Engineer: A phenylalanine in a loop, next to a glycine, marks this site on a ThiS family protein from Neorhodopirellula pilleata. The binder is a 69-residue minibinder.

Target: METKSSMKIPTNPSCRILVFGPQALTLQANEALVSNVEFPIRVSDMISELVRQYPALEPSIAVSRLAVNQEFAAPESLIEADDEVALIGLISGG

Starting binder: MSEEEFAELFLKFLRENGLYSSEVSPNFADVMFMQYLMEEEGMSEKEAVKLLIKYKDVMKKIMEELQSQ

The predicted pose of the binder on its target:
Amino acid sequence: METKSSMKIPTNPSCRILVFGPQALTLQANEALVSNVEFPIRVSDMISELVRQYPALEPSIAVSRLAVNQEFAAPESLIEADDEVALIGLISGG
Amino acid sequence: MSEEEFAELFLKFLRENGLYSSEVSPNFADVMFMQYLMEEEGMSEKEAVKLLIKYKDVMKKIMEELQSQ
Repeated sequence: METKSSMKIPTNPSCRILVFGPQALTLQANEALVSNVEFPIRVSDMISELVRQYPALEPSIAVSRLAVNQEFAAPESLIEADDEVALIGLISGG
Repeated sequence: MSEEEFAELFLKFLRENGLYSSEVSPNFADVMFMQYLMEEEGMSEKEAVKLLIKYKDVMKKIMEELQSQ
């Protein structure tokens, strides 16, 4: 069995982010793939990287939030590799 | 809430907002429905997000069927 692949050559994984609302329309897709992610990653850093890799999202990102494992997450929260992540473009009533 | 209950409520929402007979992106309807759940059904933001993610495919299928008619 070859066990030397990802363990000896760290390859940063991708994060699949479910997209909703205007972001899904902008991307013409139901998910965005953020490549080259080092887990764990802060929510705020994930949002920054998402916009860097998909600049078309920048106009709407301020009214969007990340949900991690079906809960909106604070900017300083950490995302792990096996977490379910979604970008939801709703303006909460706050 | 069961899948069937969710689907019925989503269809009611679409009908009440005039969305089922127009060319509306499924993705816009989904975020509008999240707001509807919070404002009209009195759900917390946490509960509404859970349902939206859990039943994303249900909403997609409904919108696809409406657009194919």

Analyst: That is the target's F20. Every structure and outcome here is computed, inferred from predicted interfaces rather than measured. Each step is compared with the parent sequence, the best design so far.

Engineer: The binder's N27 touches the target's G21 and A24, with a backbone hydrogen bond to G21, while K54 grazes the target's Q70. What happens to binding if we go with N27P+K54E?

Analyst: It is predicted to improve, so both edits stay. P27 gives up the hydrogen bond and rests on the target's L25, while E54 still only grazes Q70. Proline may stiffen the binder's loop, though neither edit is isolated.

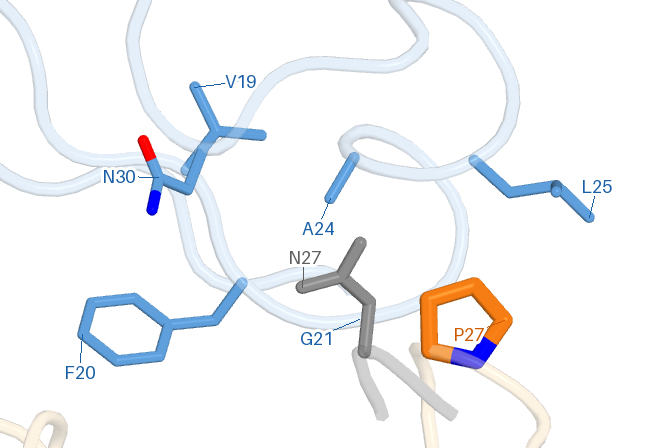
N27P near the target's G21, A24 and L25, with the old side chain gray, the new one orange and target residues blue. The close-ups each come from a single predicted structure, whose polar contacts are dashed; the text counts only contacts that most of the models share.

Engineer: F28 lies against the target's G21, P22 and I91, and K56 against its L18 and F20. Tell me whether F28Y+K56R affects binding.

Analyst: It seems to: predicted binding improves, and both carry forward. These conservative replacements keep the same partners, so the contacts don't explain the gain.

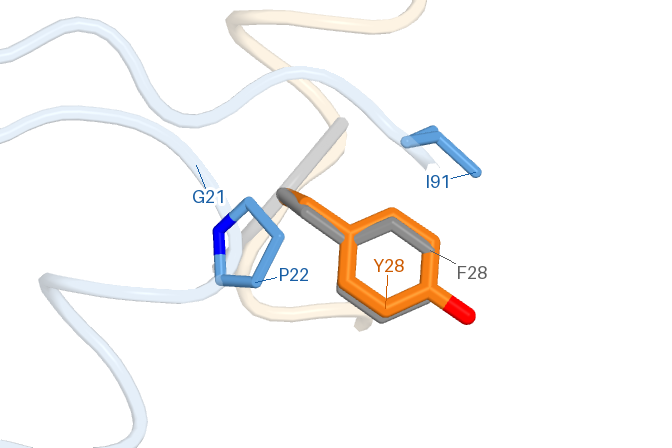
F28Y beside the target's G21, P22 and I91.

Engineer: E45 forms a salt bridge with the target's R65 and touches its F72, while L52 meets its F20 and I88. Would E45K+L52M be a gain or a loss?

Analyst: A large predicted loss, with no reliable pose. Lysine would put a positive charge against R65, a plausible cause, although L52M may contribute.

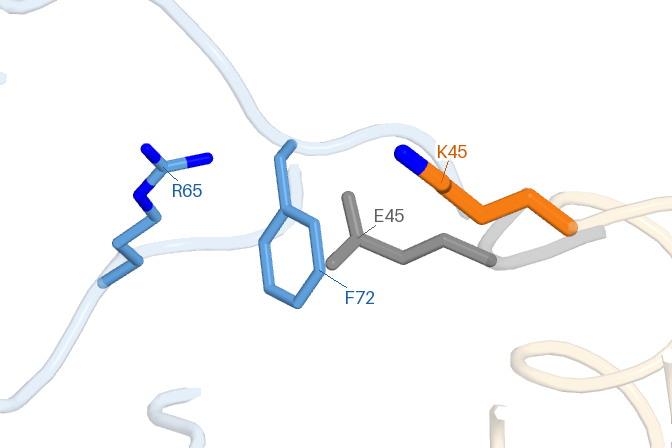
E45K with the target's R65 and F72.

Engineer: V31 touches the target's F20, G21, G89, L90 and I91, and M34 its I88. What is the expected outcome of V31M+M34F?

Analyst: Probably improved binding, and both join the parent sequence. M31 keeps F20, G21 and I91, and F34 stays on I88. Larger hydrophobic side chains may fill this nonpolar patch better, even though the binder's K46 loses its salt bridge to the target's E71.

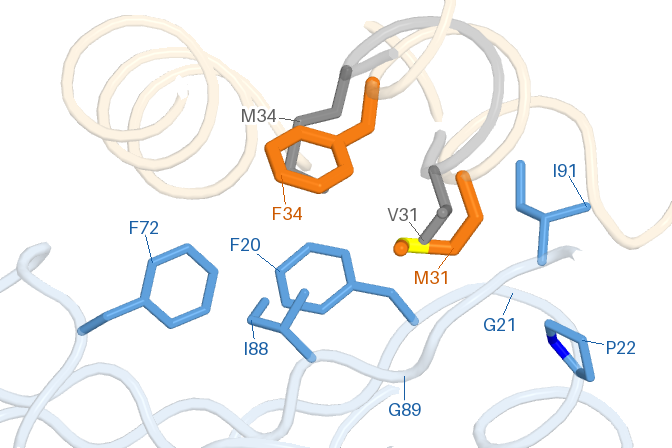
V31M+M34F among the target's F20, G21, I88 and I91.

Engineer: Neither D57 nor S68 has a steady target contact. What happens with D57S+S68A?

Analyst: Nothing really; predicted binding is roughly unchanged, and the parent sequence stands. Both replacements stay off the target, which presumably explains it.

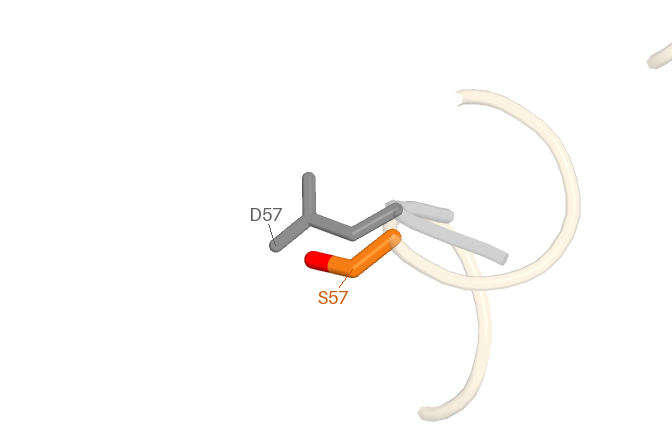
D57S, with no target residue close enough to draw.

Engineer: E45 pairs with the target's R65, and V49 sits on its F72 and I88. Does E45R+V49Y affect binding?

Analyst: It seems to: predicted binding weakens sharply, and no dependable pose emerges. Arginine would face another arginine, and tyrosine may be too bulky for the valine's place.

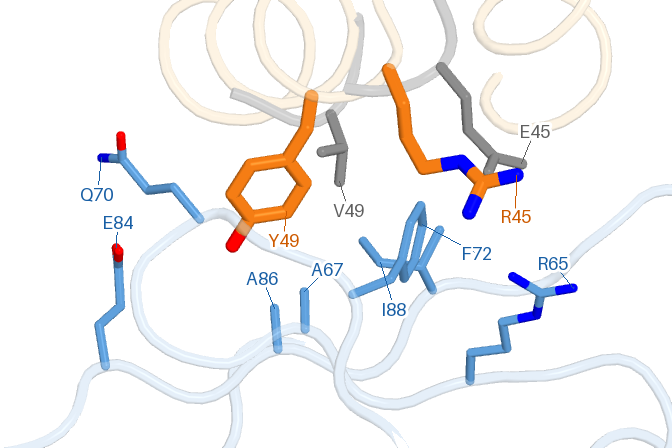
E45R+V49Y near the target's R65, F72 and I88.

Engineer: K50 leans on the target's Q70, and E45 has its bridge to R65. Would E45K+K50V be a gain or a loss?

Analyst: A heavy predicted loss, again without a trustworthy pose. Charge reversal at 45 has now fared badly with different companion edits, which points to repulsion from R65.

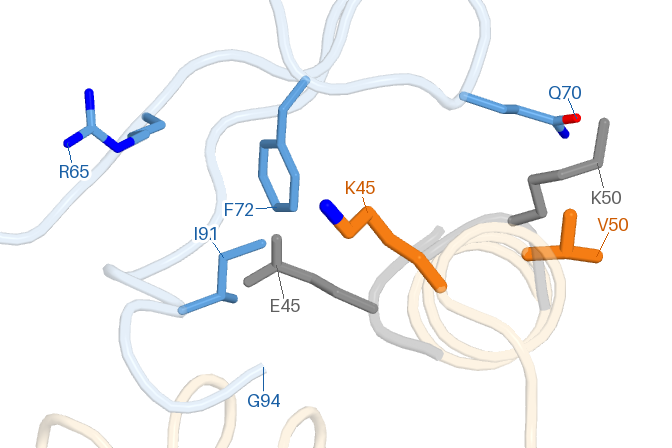
E45K+K50V near the target's R65, Q70 and F72.

Engineer: Y28 now covers the target's G21, P22 and L25, and F34 its I88. What should we expect from Y28F+F34R?

Analyst: Probably much weaker binding; the placement becomes uncertain. Phenylalanine at 28 was accommodated earlier, so the likelier problem is a charged arginine against hydrophobic I88.

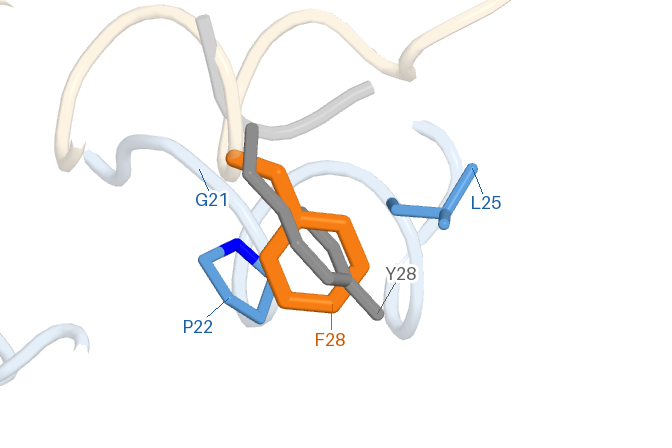
Y28F by the target's G21, P22 and L25, with the variant laid onto the earlier design's pose.

Engineer: I53 touches the target's F20, Q70 and A86, and Y28 its G21, P22 and L25. What happens with Y28F+I53T?

Analyst: Predicted binding gets much weaker. F28 keeps the tyrosine's partners, but T53 retains only Q70. The smaller, polar threonine probably leaves F20 and A86 poorly covered.

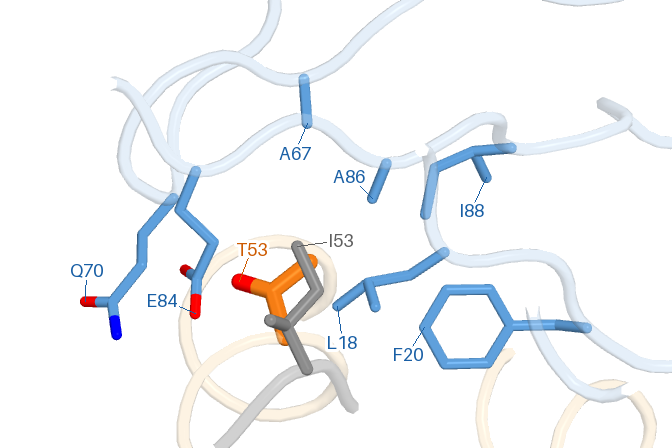
I53T amid the target's F20, Q70 and A86.

Engineer: M31 meets the target's F20, G21 and I91, while D57 has no steady partner. Tell me whether M31V+D57K affects binding.

Analyst: It seems to: predicted binding weakens. V31 regains G89 and L90 and the K46 bridge to the target's E71 returns, but the binder's V49 leaves I88. More contacts need not mean a better fit. K57 stays off the target, so methionine may be preferable at 31, though the added charge could matter.

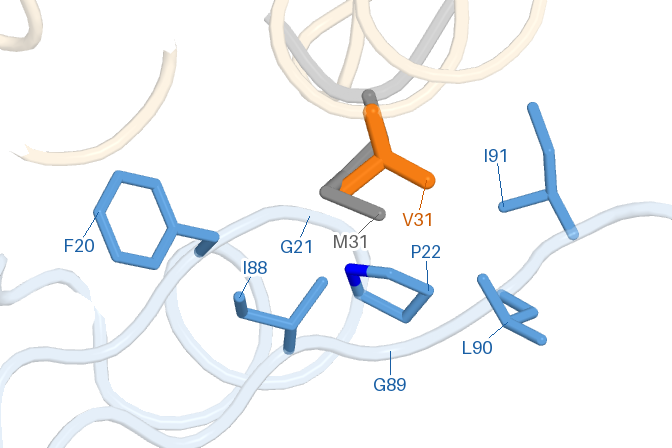
M31V with the target's F20, G21, G89, L90 and I91.

Engineer: D30 touches the target's F20 and hydrogen-bonds to its G21 backbone, and F34 rests on I88. Is D30N+F34W a gain or a loss?

Analyst: A large predicted loss. The pose shifts: the new asparagine bonds to the target's own N30, and W34 spreads over G21, I88, G89 and I91. The binder's M31 loses F20, and Y28 loses G21 and P22. Tryptophan's bulk or the lost backbone bond could be responsible.

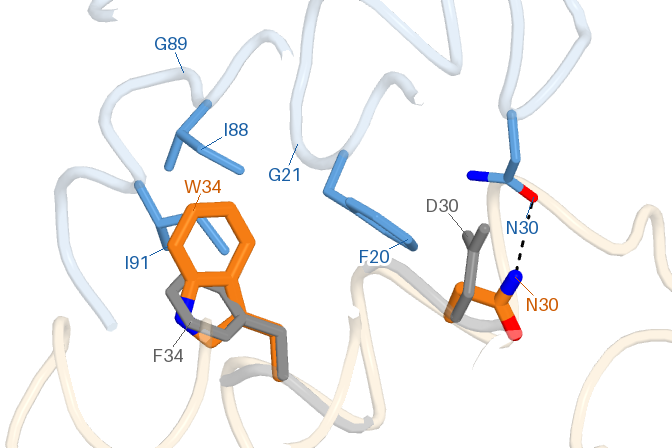
D30N+F34W near the target's F20, N30 and I88, with the old binder laid onto the new pose.

Engineer: Y28 lies on the target's G21, P22 and L25, and I53 on its F20, Q70 and A86. What is the expected outcome of Y28M+I53L?

Analyst: Probably far weaker binding. L53 keeps the same partners, M28 trades G21 for I91, and the binder's D30 loses both F20 and its bond to G21. The flat ring at 28 may help seat that region, but leucine's different shape could also cost something.

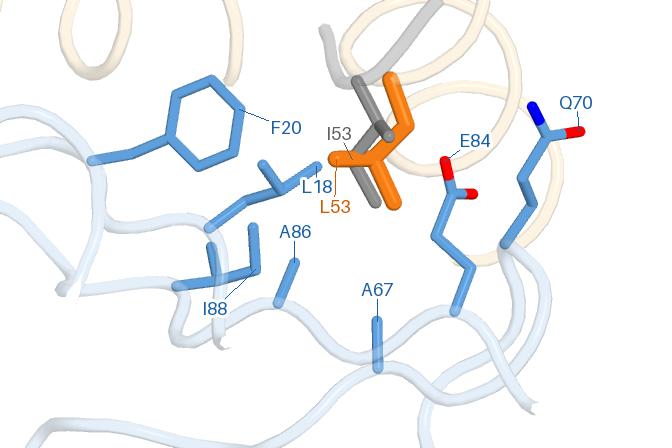
I53L amid the target's F20, Q70 and A86.

Engineer: M31 contacts the target's F20, G21 and I91, and V49 its F72 and I88. What happens if we go with M31F+V49Y?

Analyst: Predicted binding drops steeply, with no convincing pose. Both rings may crowd the interface. V49Y has appeared in both cases alongside another suspect edit, so its share is unclear.

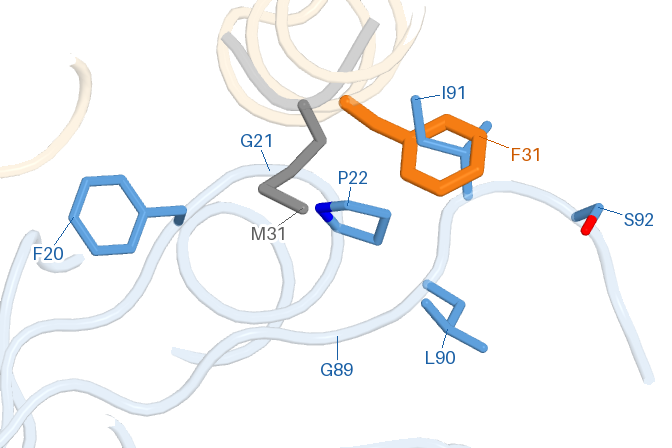
M31F by the target's F20, G21 and I91, with the variant laid onto the earlier design's pose.

Engineer: M32 touches the target's I91, and E45 its R65 and F72. Does M32Y+E45N affect binding?

Analyst: It seems to: predicted binding weakens greatly. Y32 has no steady contact, and N45 keeps F72 but loses the salt bridge. That suggests position 45 needs a negative charge, beyond merely avoiding a positive one, though losing the I91 contact may also hurt.

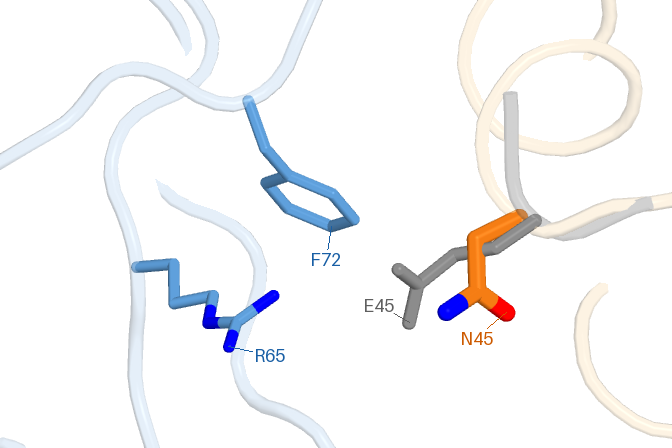
E45N with the target's R65 and F72.

Engineer: D30 holds the target's F20 and G21 backbone, and F34 its I88. Would D30L+F34N be a gain or a loss?

Analyst: A large predicted loss, with no settled pose. Leucine's side chain cannot hydrogen-bond, and asparagine offers I88 little hydrophobic surface, so both probably mismatch their surroundings.

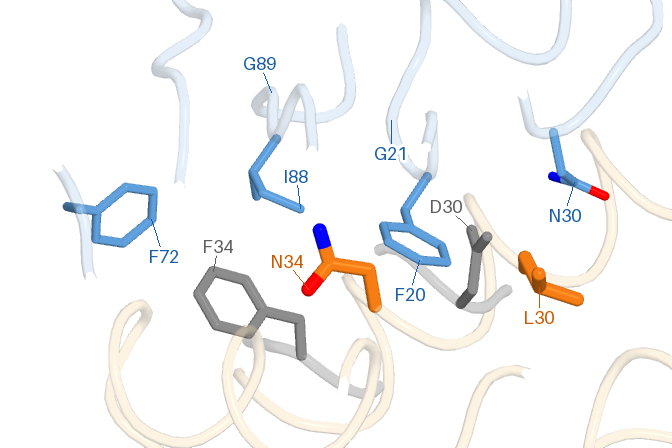
D30L+F34N near the target's F20, G21 and I88.

Engineer: P27 rests on the target's L25, and K60 just brushes its N30. What do you expect from P27I+K60R?

Analyst: Probably much weaker binding. I27 touches A24 and L25, and R60 has no steady partner. The binder's Y28 loses G21 and P22, and D30 loses F20, consistent with proline having held the loop in shape.

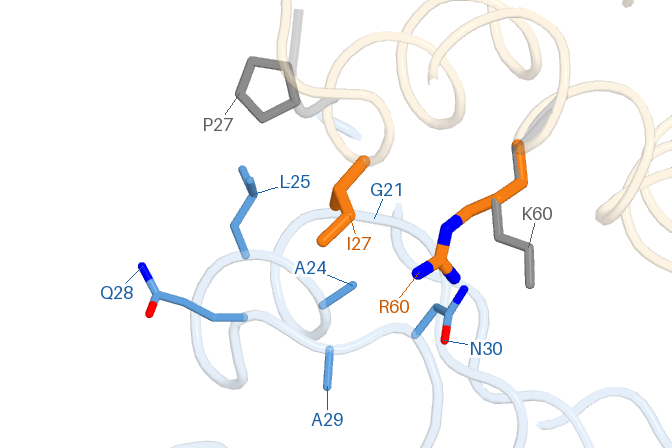
P27I+K60R near the target's A24, L25 and N30, with the old binder laid onto the new pose.

Engineer: Which design comes out best overall?

Analyst: The one carrying N27P+F28Y+V31M+M34F+K54E+K56R. Its interface is confidently modelled, and it is predicted to bind far better than the start.

Final binder: MSEEEFAELFLKFLRENGLYSSEVSPPYADMMFFQYLMEEEGMSEKEAVKLLIEYRDVMKKIMEELQSQ

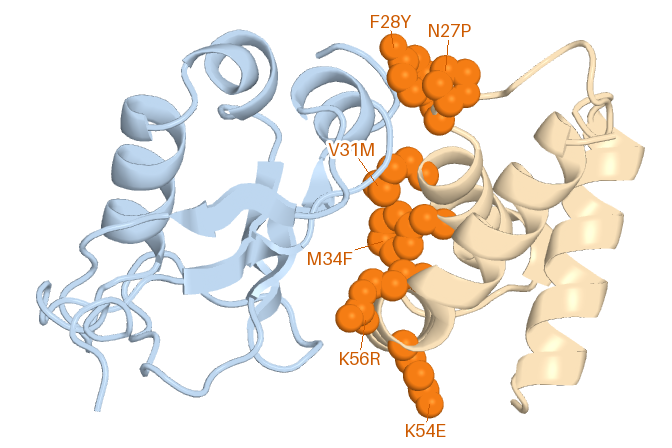
The final complex, with the target pale blue, the binder pale orange and side chains that differ from the start as orange spheres.

Engineer: So what does this target want from a binder?

Analyst: The predictions favor hydrophobic cover of the target's F20, I88 and I91: methionine at binder position 31, phenylalanine at 34, compact valine at 49 and isoleucine at 53, supported by M32, L52 and R56. They favor proline at 27 and an aromatic ring at 28 against the target's G21, P22 and L25. Two polar anchors complete the interface: D30 to the G21 backbone, and E45 to R65.

Since the edits came in pairs, individual assignments are inferences. The predictions argue against losing or reversing the charge at 45, polar residues at 34 or 53, and bulkier rings at 31, 34 or 49.